The target is a heme utilization protein from unclassified Candidatus Riflebacteria, possibly just one domain of it.

Target sequence: MTTAQIASLSTDQIADLTTTQAKGLTALQIKALSTDQVAEIEAVDIQQFTATQIAAFTTTQIPALTSDQINALSATQIKALTTAQITSLSNAQIDNFTSDDIQALTNVQISKLTTTQITGLSTDQIAALTTSQISALTPDQVAVMTTDQIQALNFA

Starting binder sequence: SSLKEKFKGLKRAIDILEDKIPKDSPYAKEMKEIRKEIERIERSGEYSVEASEEIHAKAIKTIIKAQQ

Structure prediction before any mutation:
């Protein structure tokens, strides 16, 4: 299937992809999807995406991921997000990150969170940061944290 | 300058983090030395990325050790 053929699929046809068909999407085919098409990929199919497929989403496509799709991401898939993809996540999408999702972030991914993303983290999400991840926070990131967020840091 | 304002934000965060260290801990002395260095930088006006990174790293390491 060409990228032109993928781009012409309706949202219903995207929603009807089998898991085998979804796993067969190439990086070029994923990049060819519109944001409406991306939002219609079933969460169970996202769950089966490889690191290469996860990294293929463009920074325009990343904000279109739904809460169900974000919740479907494994630790391995979260680690596969590029730093450009991390910075393109909205605060509403990051709100869906569980403690396990927060802990799955690599030190490089942590260091690339924007100051807007840092201030949007809940105290429960801040408390989930490991000591290694806390050490990865930059001075600029720490400088914008609220009193409640700084107090929530768990160094134990 | 923007370096000065970022340094002020870092200083505020370190002041809050110091509350995680018991007053009688030997690591409270280390935090006092970090605060003296912050005051020295403020008095001199010699703000830099390197100074912020050094102060931040020292503060984080000190607090991690104090909590273990």
């Amino acid at each position: 299937m060409t990228t032109a053929q993928i781009a012409s699929l309706s949202t219903d046809q995207i929603a009807d992809l089998t898991t085998t068909q979804a796993k067969g999407l190439t990086a070029l085919q994923i990049k060819a999807l519109s944001t409406d098409q991306v939002a219609e990929i079933e969460a169970v199919d996202i769950q089966q995406f490889t690191a290469t497929q996860i990294a293929a989403f463009t920074t325009t496509q990343i904000p279109a991921l739904t809460s169900d799709q974000i919740n479907a991401l494994s630790a391995t898939q979260i680690k596969a997000l590029t730093t450009a993809q991390i910075t393109s996540l909205s605060n509403a999408q990051i709100d869906n990150f569980t403690s396990d999702d927060i802990q799955a972030l690599t030190n490089v991914q942590i260091s690339k969170l924007t100051t807007t993303q840092i201030t949007g983290l809940s105290t429960d999400q801040i408390a989930a940061l490991t000591t290694s991840q806390i050490s990865a926070l930059t001075p600029d990131q720490v400088a914008v944290m609220t009193t409640d967020q700084i107090q929530a840091l768990n160094f134990a | 300058s923007s370096l000065k304002e970022k340094f002020k934000g870092l200083k505020r965060a370190i002041d809050i983090l110091e509350d995680k260290i018991p007053k009688d801990s030997p690591y409270a002395k280390e935090m006092k030395e970090i605060r003296k260095e912050i005051e020295r930088i403020e008095r001199s006006g010699e703000y830099s990325v390197e100074a912020s990174e050094e102060i931040h790293a020292k503060a984080i390491k000190t607090i991690i050790k104090a909590q273990q």

Every structure and binding outcome here is a computed prediction, and none has been measured.

Is A13→K predicted to harm or help the complex with the target? It harms it greatly. In the starting design, which is the baseline, A13 on the binder's first helix rests against the target's V142 and I150. With lysine there, the binder cannot be placed reliably. A long, charged side chain probably fits poorly against these hydrophobic residues.

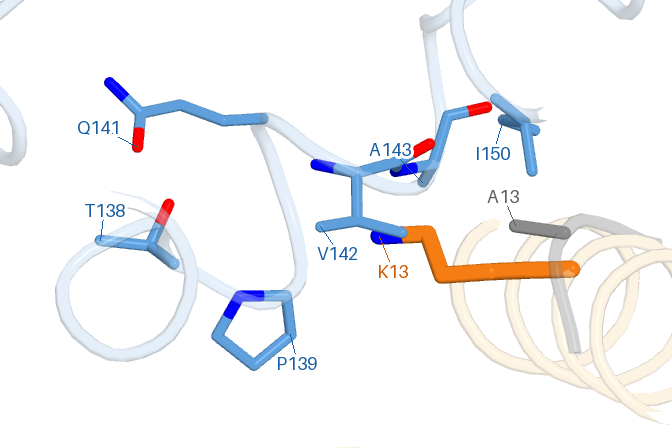
A13→K is laid onto the baseline pose near target V142, A143 and I150, with the old side chain gray, the new one orange and the target's residues blue. These views use one predicted model apiece and draw its polar contacts as dashes; the discussion ignores those that don't recur across predictions.

How does a candidate with I16→Y and I63→R compare with the baseline in predicted affinity? It falls far short. Binder I16 lies against the target's T147 and I150, while I63, on the third helix, meets the target's F155. The candidate finds no convincing docked position. Tyrosine may crowd the first site and arginine brings charge to the second, but their effects cannot be separated.

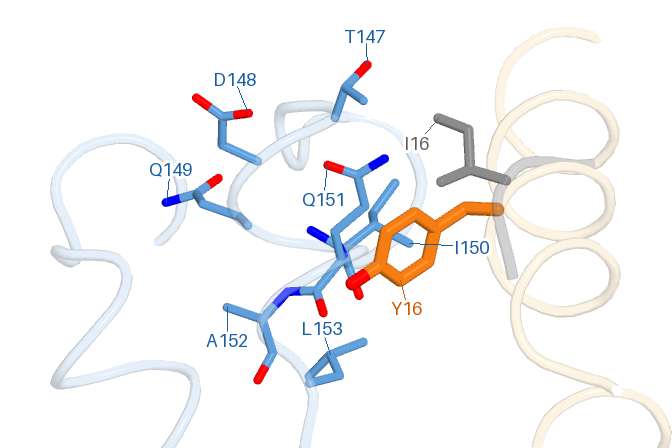
I16→Y is overlaid on the baseline pose beside target T147, I150 and Q151.

Do I16→F and Q67→I bring about stronger predicted binding? No, it weakens sharply. These mutations alter the binder's contacts with target T147 and I150, and with F155, respectively, and the arrangement of the complex becomes uncertain. Both new side chains are hydrophobic, so adding nonpolar surface is apparently not enough, and shape may matter too.

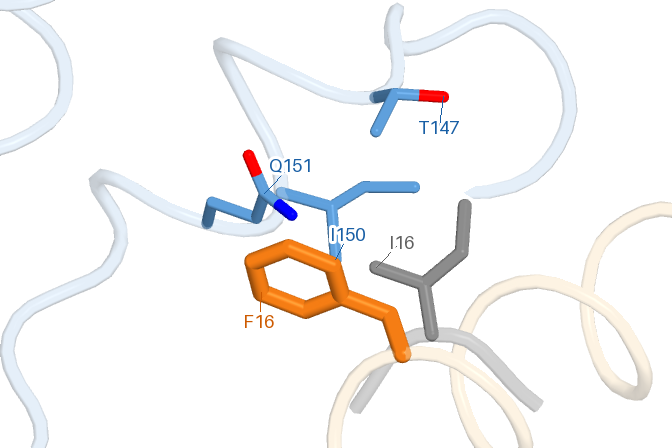
I16→F is superimposed on the baseline pose next to target T147, I150 and Q151.

What verdict does H56→V earn? Favorable, as predicted binding goes up. On the binder's third helix, H56 hydrogen-bonds to the backbone of target L137 and touches T138, P139 and V142. Valine keeps only P139, but binder K6 gains contact with P139 and A143, and binder L10 with A143. The smaller side chain may let the first helix settle closer, outweighing the lost hydrogen bond. This candidate becomes the baseline.

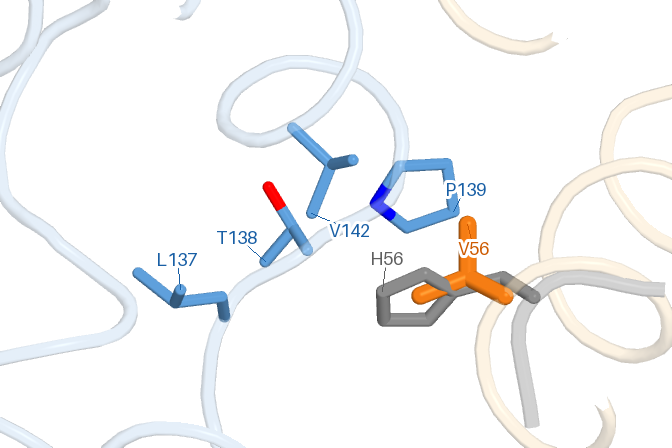
H56→V is shown with target L137, T138, P139 and V142.

Is pairing I16→F with I60→Y expected to hurt or help? It hurts badly. In the new baseline, binder I16 touches target T147, I150 and Q151, and binder I60 sits against I134 and S135. With aromatic rings at both positions, no dependable pose emerges. Either ring could be too bulky for a site that accommodates isoleucine.

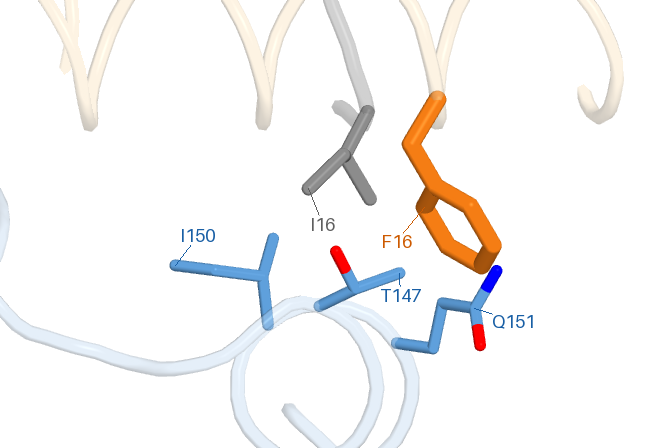
I16→F is laid onto the baseline pose near target T147, I150 and Q151.

Where does a candidate with L10→K and I16→M stand in predicted affinity? Far below the baseline. Binder L10 covers the target's nonpolar P139, V142 and A143, an unlikely home for lysine's charge. Methionine keeps position 16 hydrophobic but loses isoleucine's branched shape. The candidate does not dock convincingly, and either mutation could be responsible.

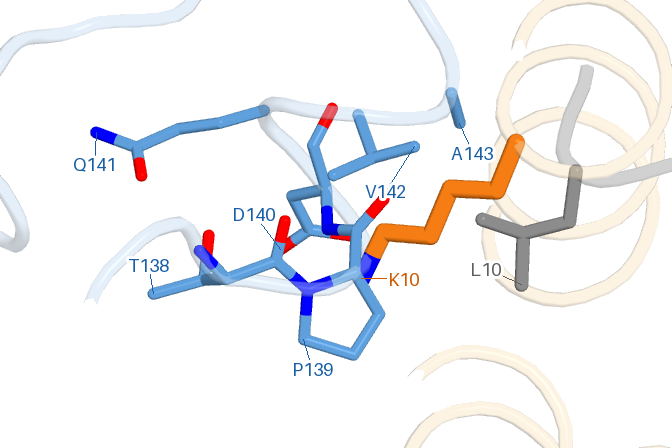
L10→K is overlaid on the baseline pose beside target P139, V142 and A143.

Do K6→N and I60→V strengthen the modelled binding? No, they weaken it greatly. Binder K6 forms a salt bridge with target D140 and also lies along P139 and A143, whereas asparagine makes only a hydrogen bond to D140. V60 still reaches target I134 and S135. Losing lysine's charge and reach is the more visible explanation, though the smaller valine may contribute.

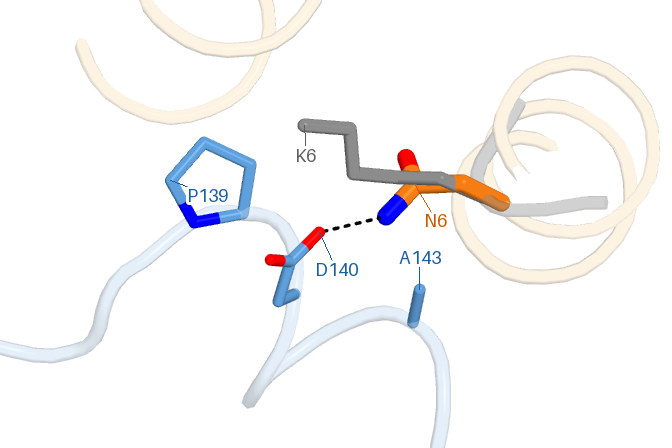
K6→N is shown with target P139, D140 and A143.

What is the verdict on G45→E? Strongly unfavorable, with a steep drop in predicted binding. G45 lies in a binder loop and has no lasting contact with the target, so contacts do not explain why the pose becomes unreliable. Glycine allows backbone angles that other residues resist, and the loop may need that freedom to position the helices.

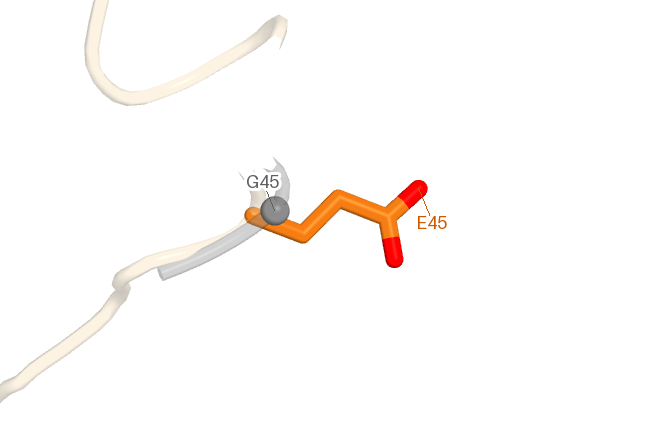
G45→E is laid onto the baseline pose, with no target residue near enough to draw.

Are L10→V and I16→H harmful or helpful to the predicted complex? Very harmful. Valine shortens the binder's reach toward target P139, V142 and A143, and histidine brings a polar ring to the site beside T147, I150 and Q151. No trustworthy pose results. Weaker hydrophobic packing along the first helix is a plausible cause.

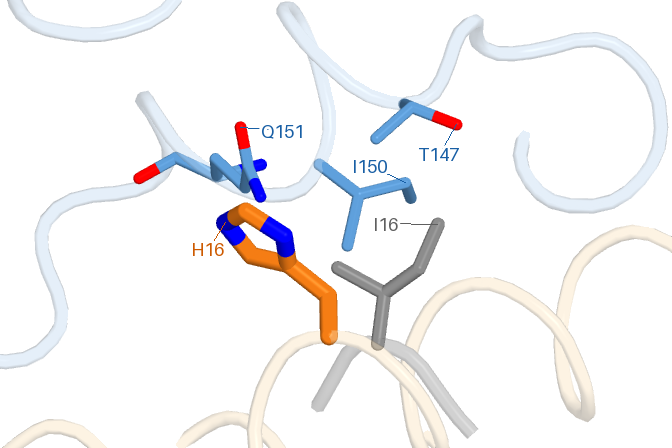
I16→H is superimposed on the baseline pose near target T147, I150 and Q151.

How do A13→N and K20→M together compare with the baseline in expected affinity? They outperform it. Binder N13 keeps alanine's contact with target I150 and adds hydrogen bonds to the backbone of V142 and M145. Binder M20 gives up lysine's hydrogen bonds to the backbone of target Q151 and L153, but still lies against Q151 and F155.

Compact, uncharged asparagine seems to suit position 13 where lysine does not, and methionine may suit the hydrophobic F155. Neither can take sole credit, and both pass into the new baseline.

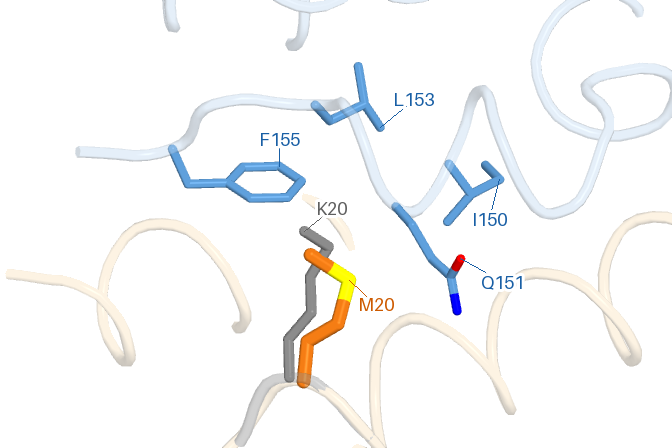
K20→M is shown with target I150, Q151, L153 and F155.

Do L10→P and I63→V yield stronger predicted binding? No, it is much weaker. Proline loses leucine's hold on target P139, V142 and A143, although V63 still touches F155. The binder shifts: its R12 and I16 pick up target T147 and Q151, but its K6 loses P139 and the salt bridge to D140. Binder E53 also comes close to the like charge of D140. Proline may distort the first helix, though it is not tested alone.

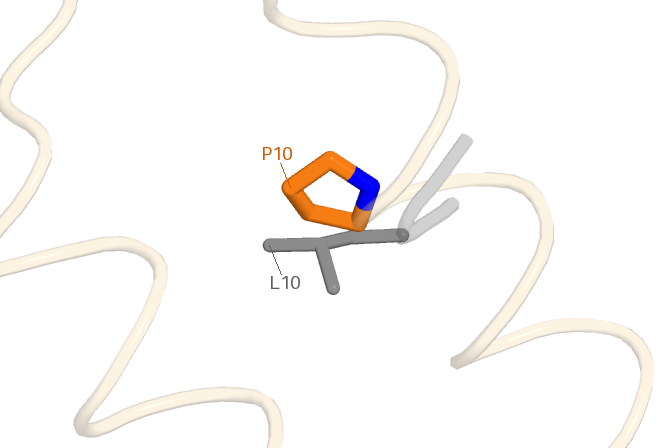
L10→P is shown with the old binder laid onto the new pose and no target residue close enough to draw.

How should E53→A with I64→F be judged? Very unfavorably, since predicted binding falls a long way. Binder position 53 touches target P139 with either side chain. Binder I64 only grazes T131, S135 and F155, while phenylalanine settles against T131. Across the interface, binder K6 and L10 lose P139, and L10 also loses A143. The larger ring may lever the first helix away, but a role for alanine cannot be excluded.

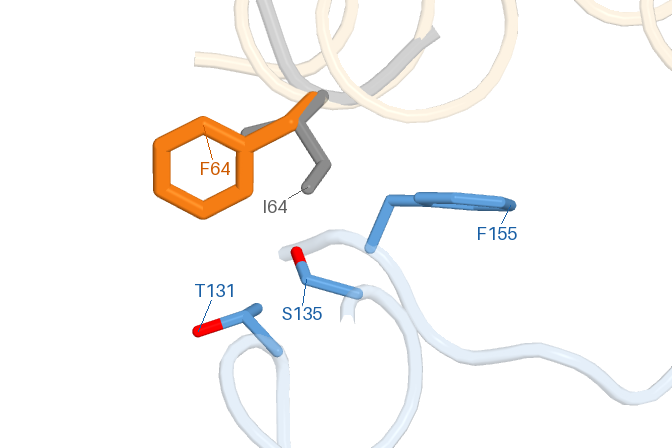
I64→F is shown with target T131, S135 and F155.

Are G9→W and I16→S predicted to damage or improve the complex? They damage it severely. Binder G9 just brushes target A143, which may leave too little room for tryptophan. Serine removes most of the hydrophobic surface that binder I16 presents to T147 and I150. Either could explain why the candidate has no well-defined pose.

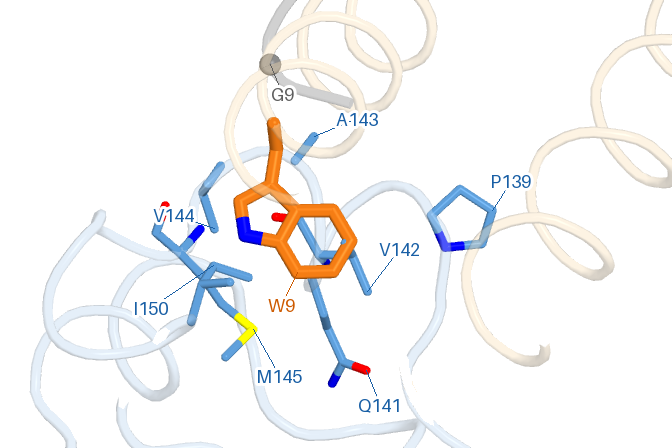
G9→W is overlaid on the baseline pose near target P139, V142 and A143.

How does the predicted affinity with K61→E and I63→M measure up? It exceeds the baseline's. Binder position 61 makes no sustained target contact before or after, and M63 meets target F155 as isoleucine does. Meanwhile, binder M20 trades F155 for I150. Flexible methionine may let this patch repack, or the charge reversal may act indirectly, but the contacts do not settle which. The baseline takes on both mutations.

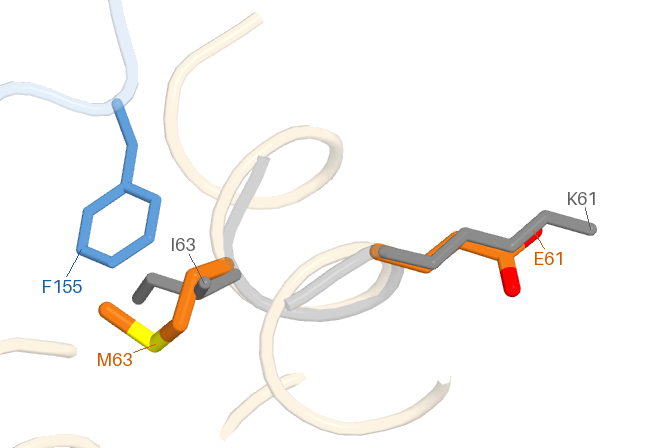
I63→M and K61→E are shown with target F155.

Does R12→H bring stronger predicted binding? No, it roughly matches the baseline. Binder R12 hydrogen-bonds to the backbone of target A143, while histidine only skims T147. That bond therefore appears dispensable. With no clear gain, the baseline keeps arginine.

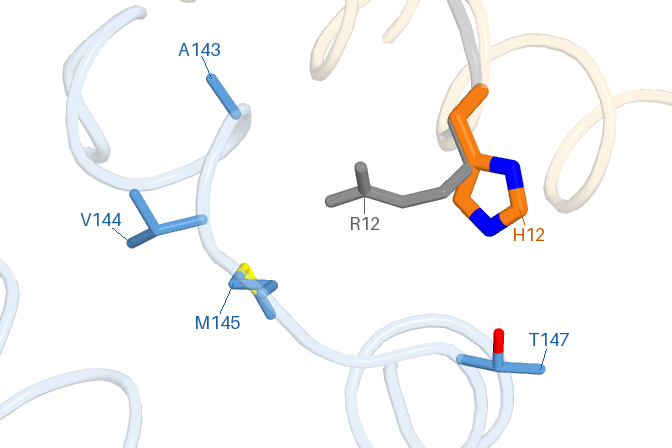
R12→H is shown with target A143, M145 and T147.

What verdict goes to R12→E with M63→P? Highly unfavorable, with much lower predicted binding. Binder E12 makes no regular contact with the target, while P63 still touches F155 and binder M20 regains it. Histidine loses the same A143 hydrogen bond at little cost, so that loss seems an insufficient explanation. Proline may disrupt the third helix, or the negative charge at position 12 may be unwelcome.

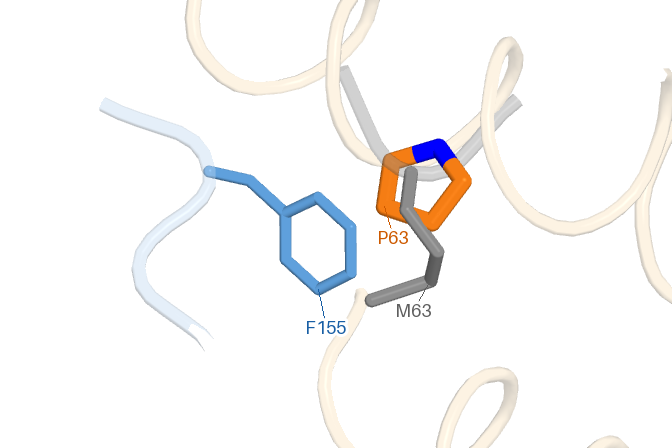
M63→P is shown with target F155.

Are L17→E and M63→W expected to harm or help binding? They harm it greatly. Binder L17 nestles against target I150 and F155, and M63 also touches F155. The mutations introduce a charge and a bulky ring at the same hydrophobic patch. Either could upset it, and the binder can no longer be docked with confidence.

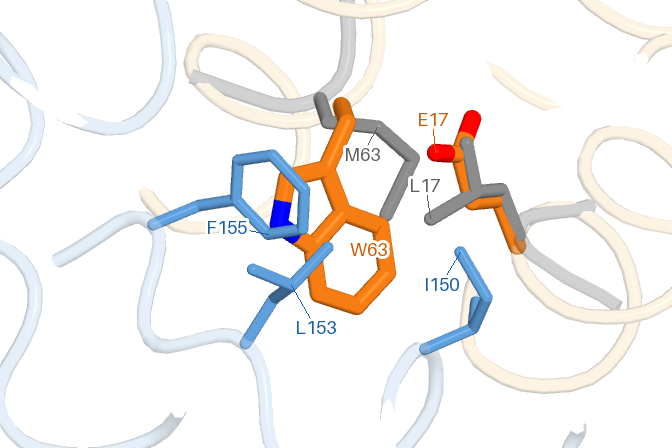
L17→E and M63→W are laid onto the baseline pose near target I150, L153 and F155.

Which design is best overall? The one carrying A13→N, K20→M, H56→V, K61→E and I63→M. Its modelled interface is confident, and it is predicted to bind far better than the starting design.

Final binder sequence: SSLKEKFKGLKRNIDILEDMIPKDSPYAKEMKEIRKEIERIERSGEYSVEASEEIVAKAIETMIKAQQ

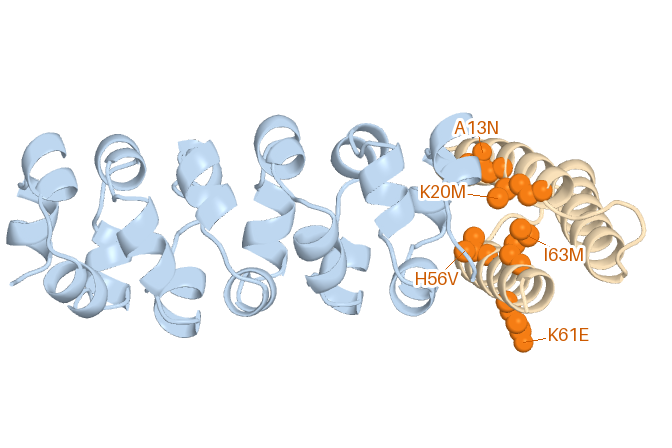
The final complex is shown with the target pale blue, the binder pale orange and the side chains that differ from the start as orange spheres.

What does this target want from a binder? The predictions favor mostly medium-sized, nonpolar side chains on the first and third helices. On the first, L10 covers target P139, V142 and A143, while I16, L17 and M20 gather around I150. Polar support comes from a positive K6 facing target D140 and a compact N13 bonding to the backbone of V142 and M145. Position 12 accepts arginine or histidine.

On the third helix, the predictions prefer valine to histidine at position 56, beside target P139, which binder S52 and E53 also touch. I60 covers target I134 and S135, and M63, I64 and Q67 meet F155.

The predictions argue against lysine at position 13 and glutamate in place of the loop's G45. They also discourage replacing I16, putting prolines in the helices, and adding charges or large rings at the hydrophobic contacts, although those warnings rest on paired mutations whose individual effects remain uncertain.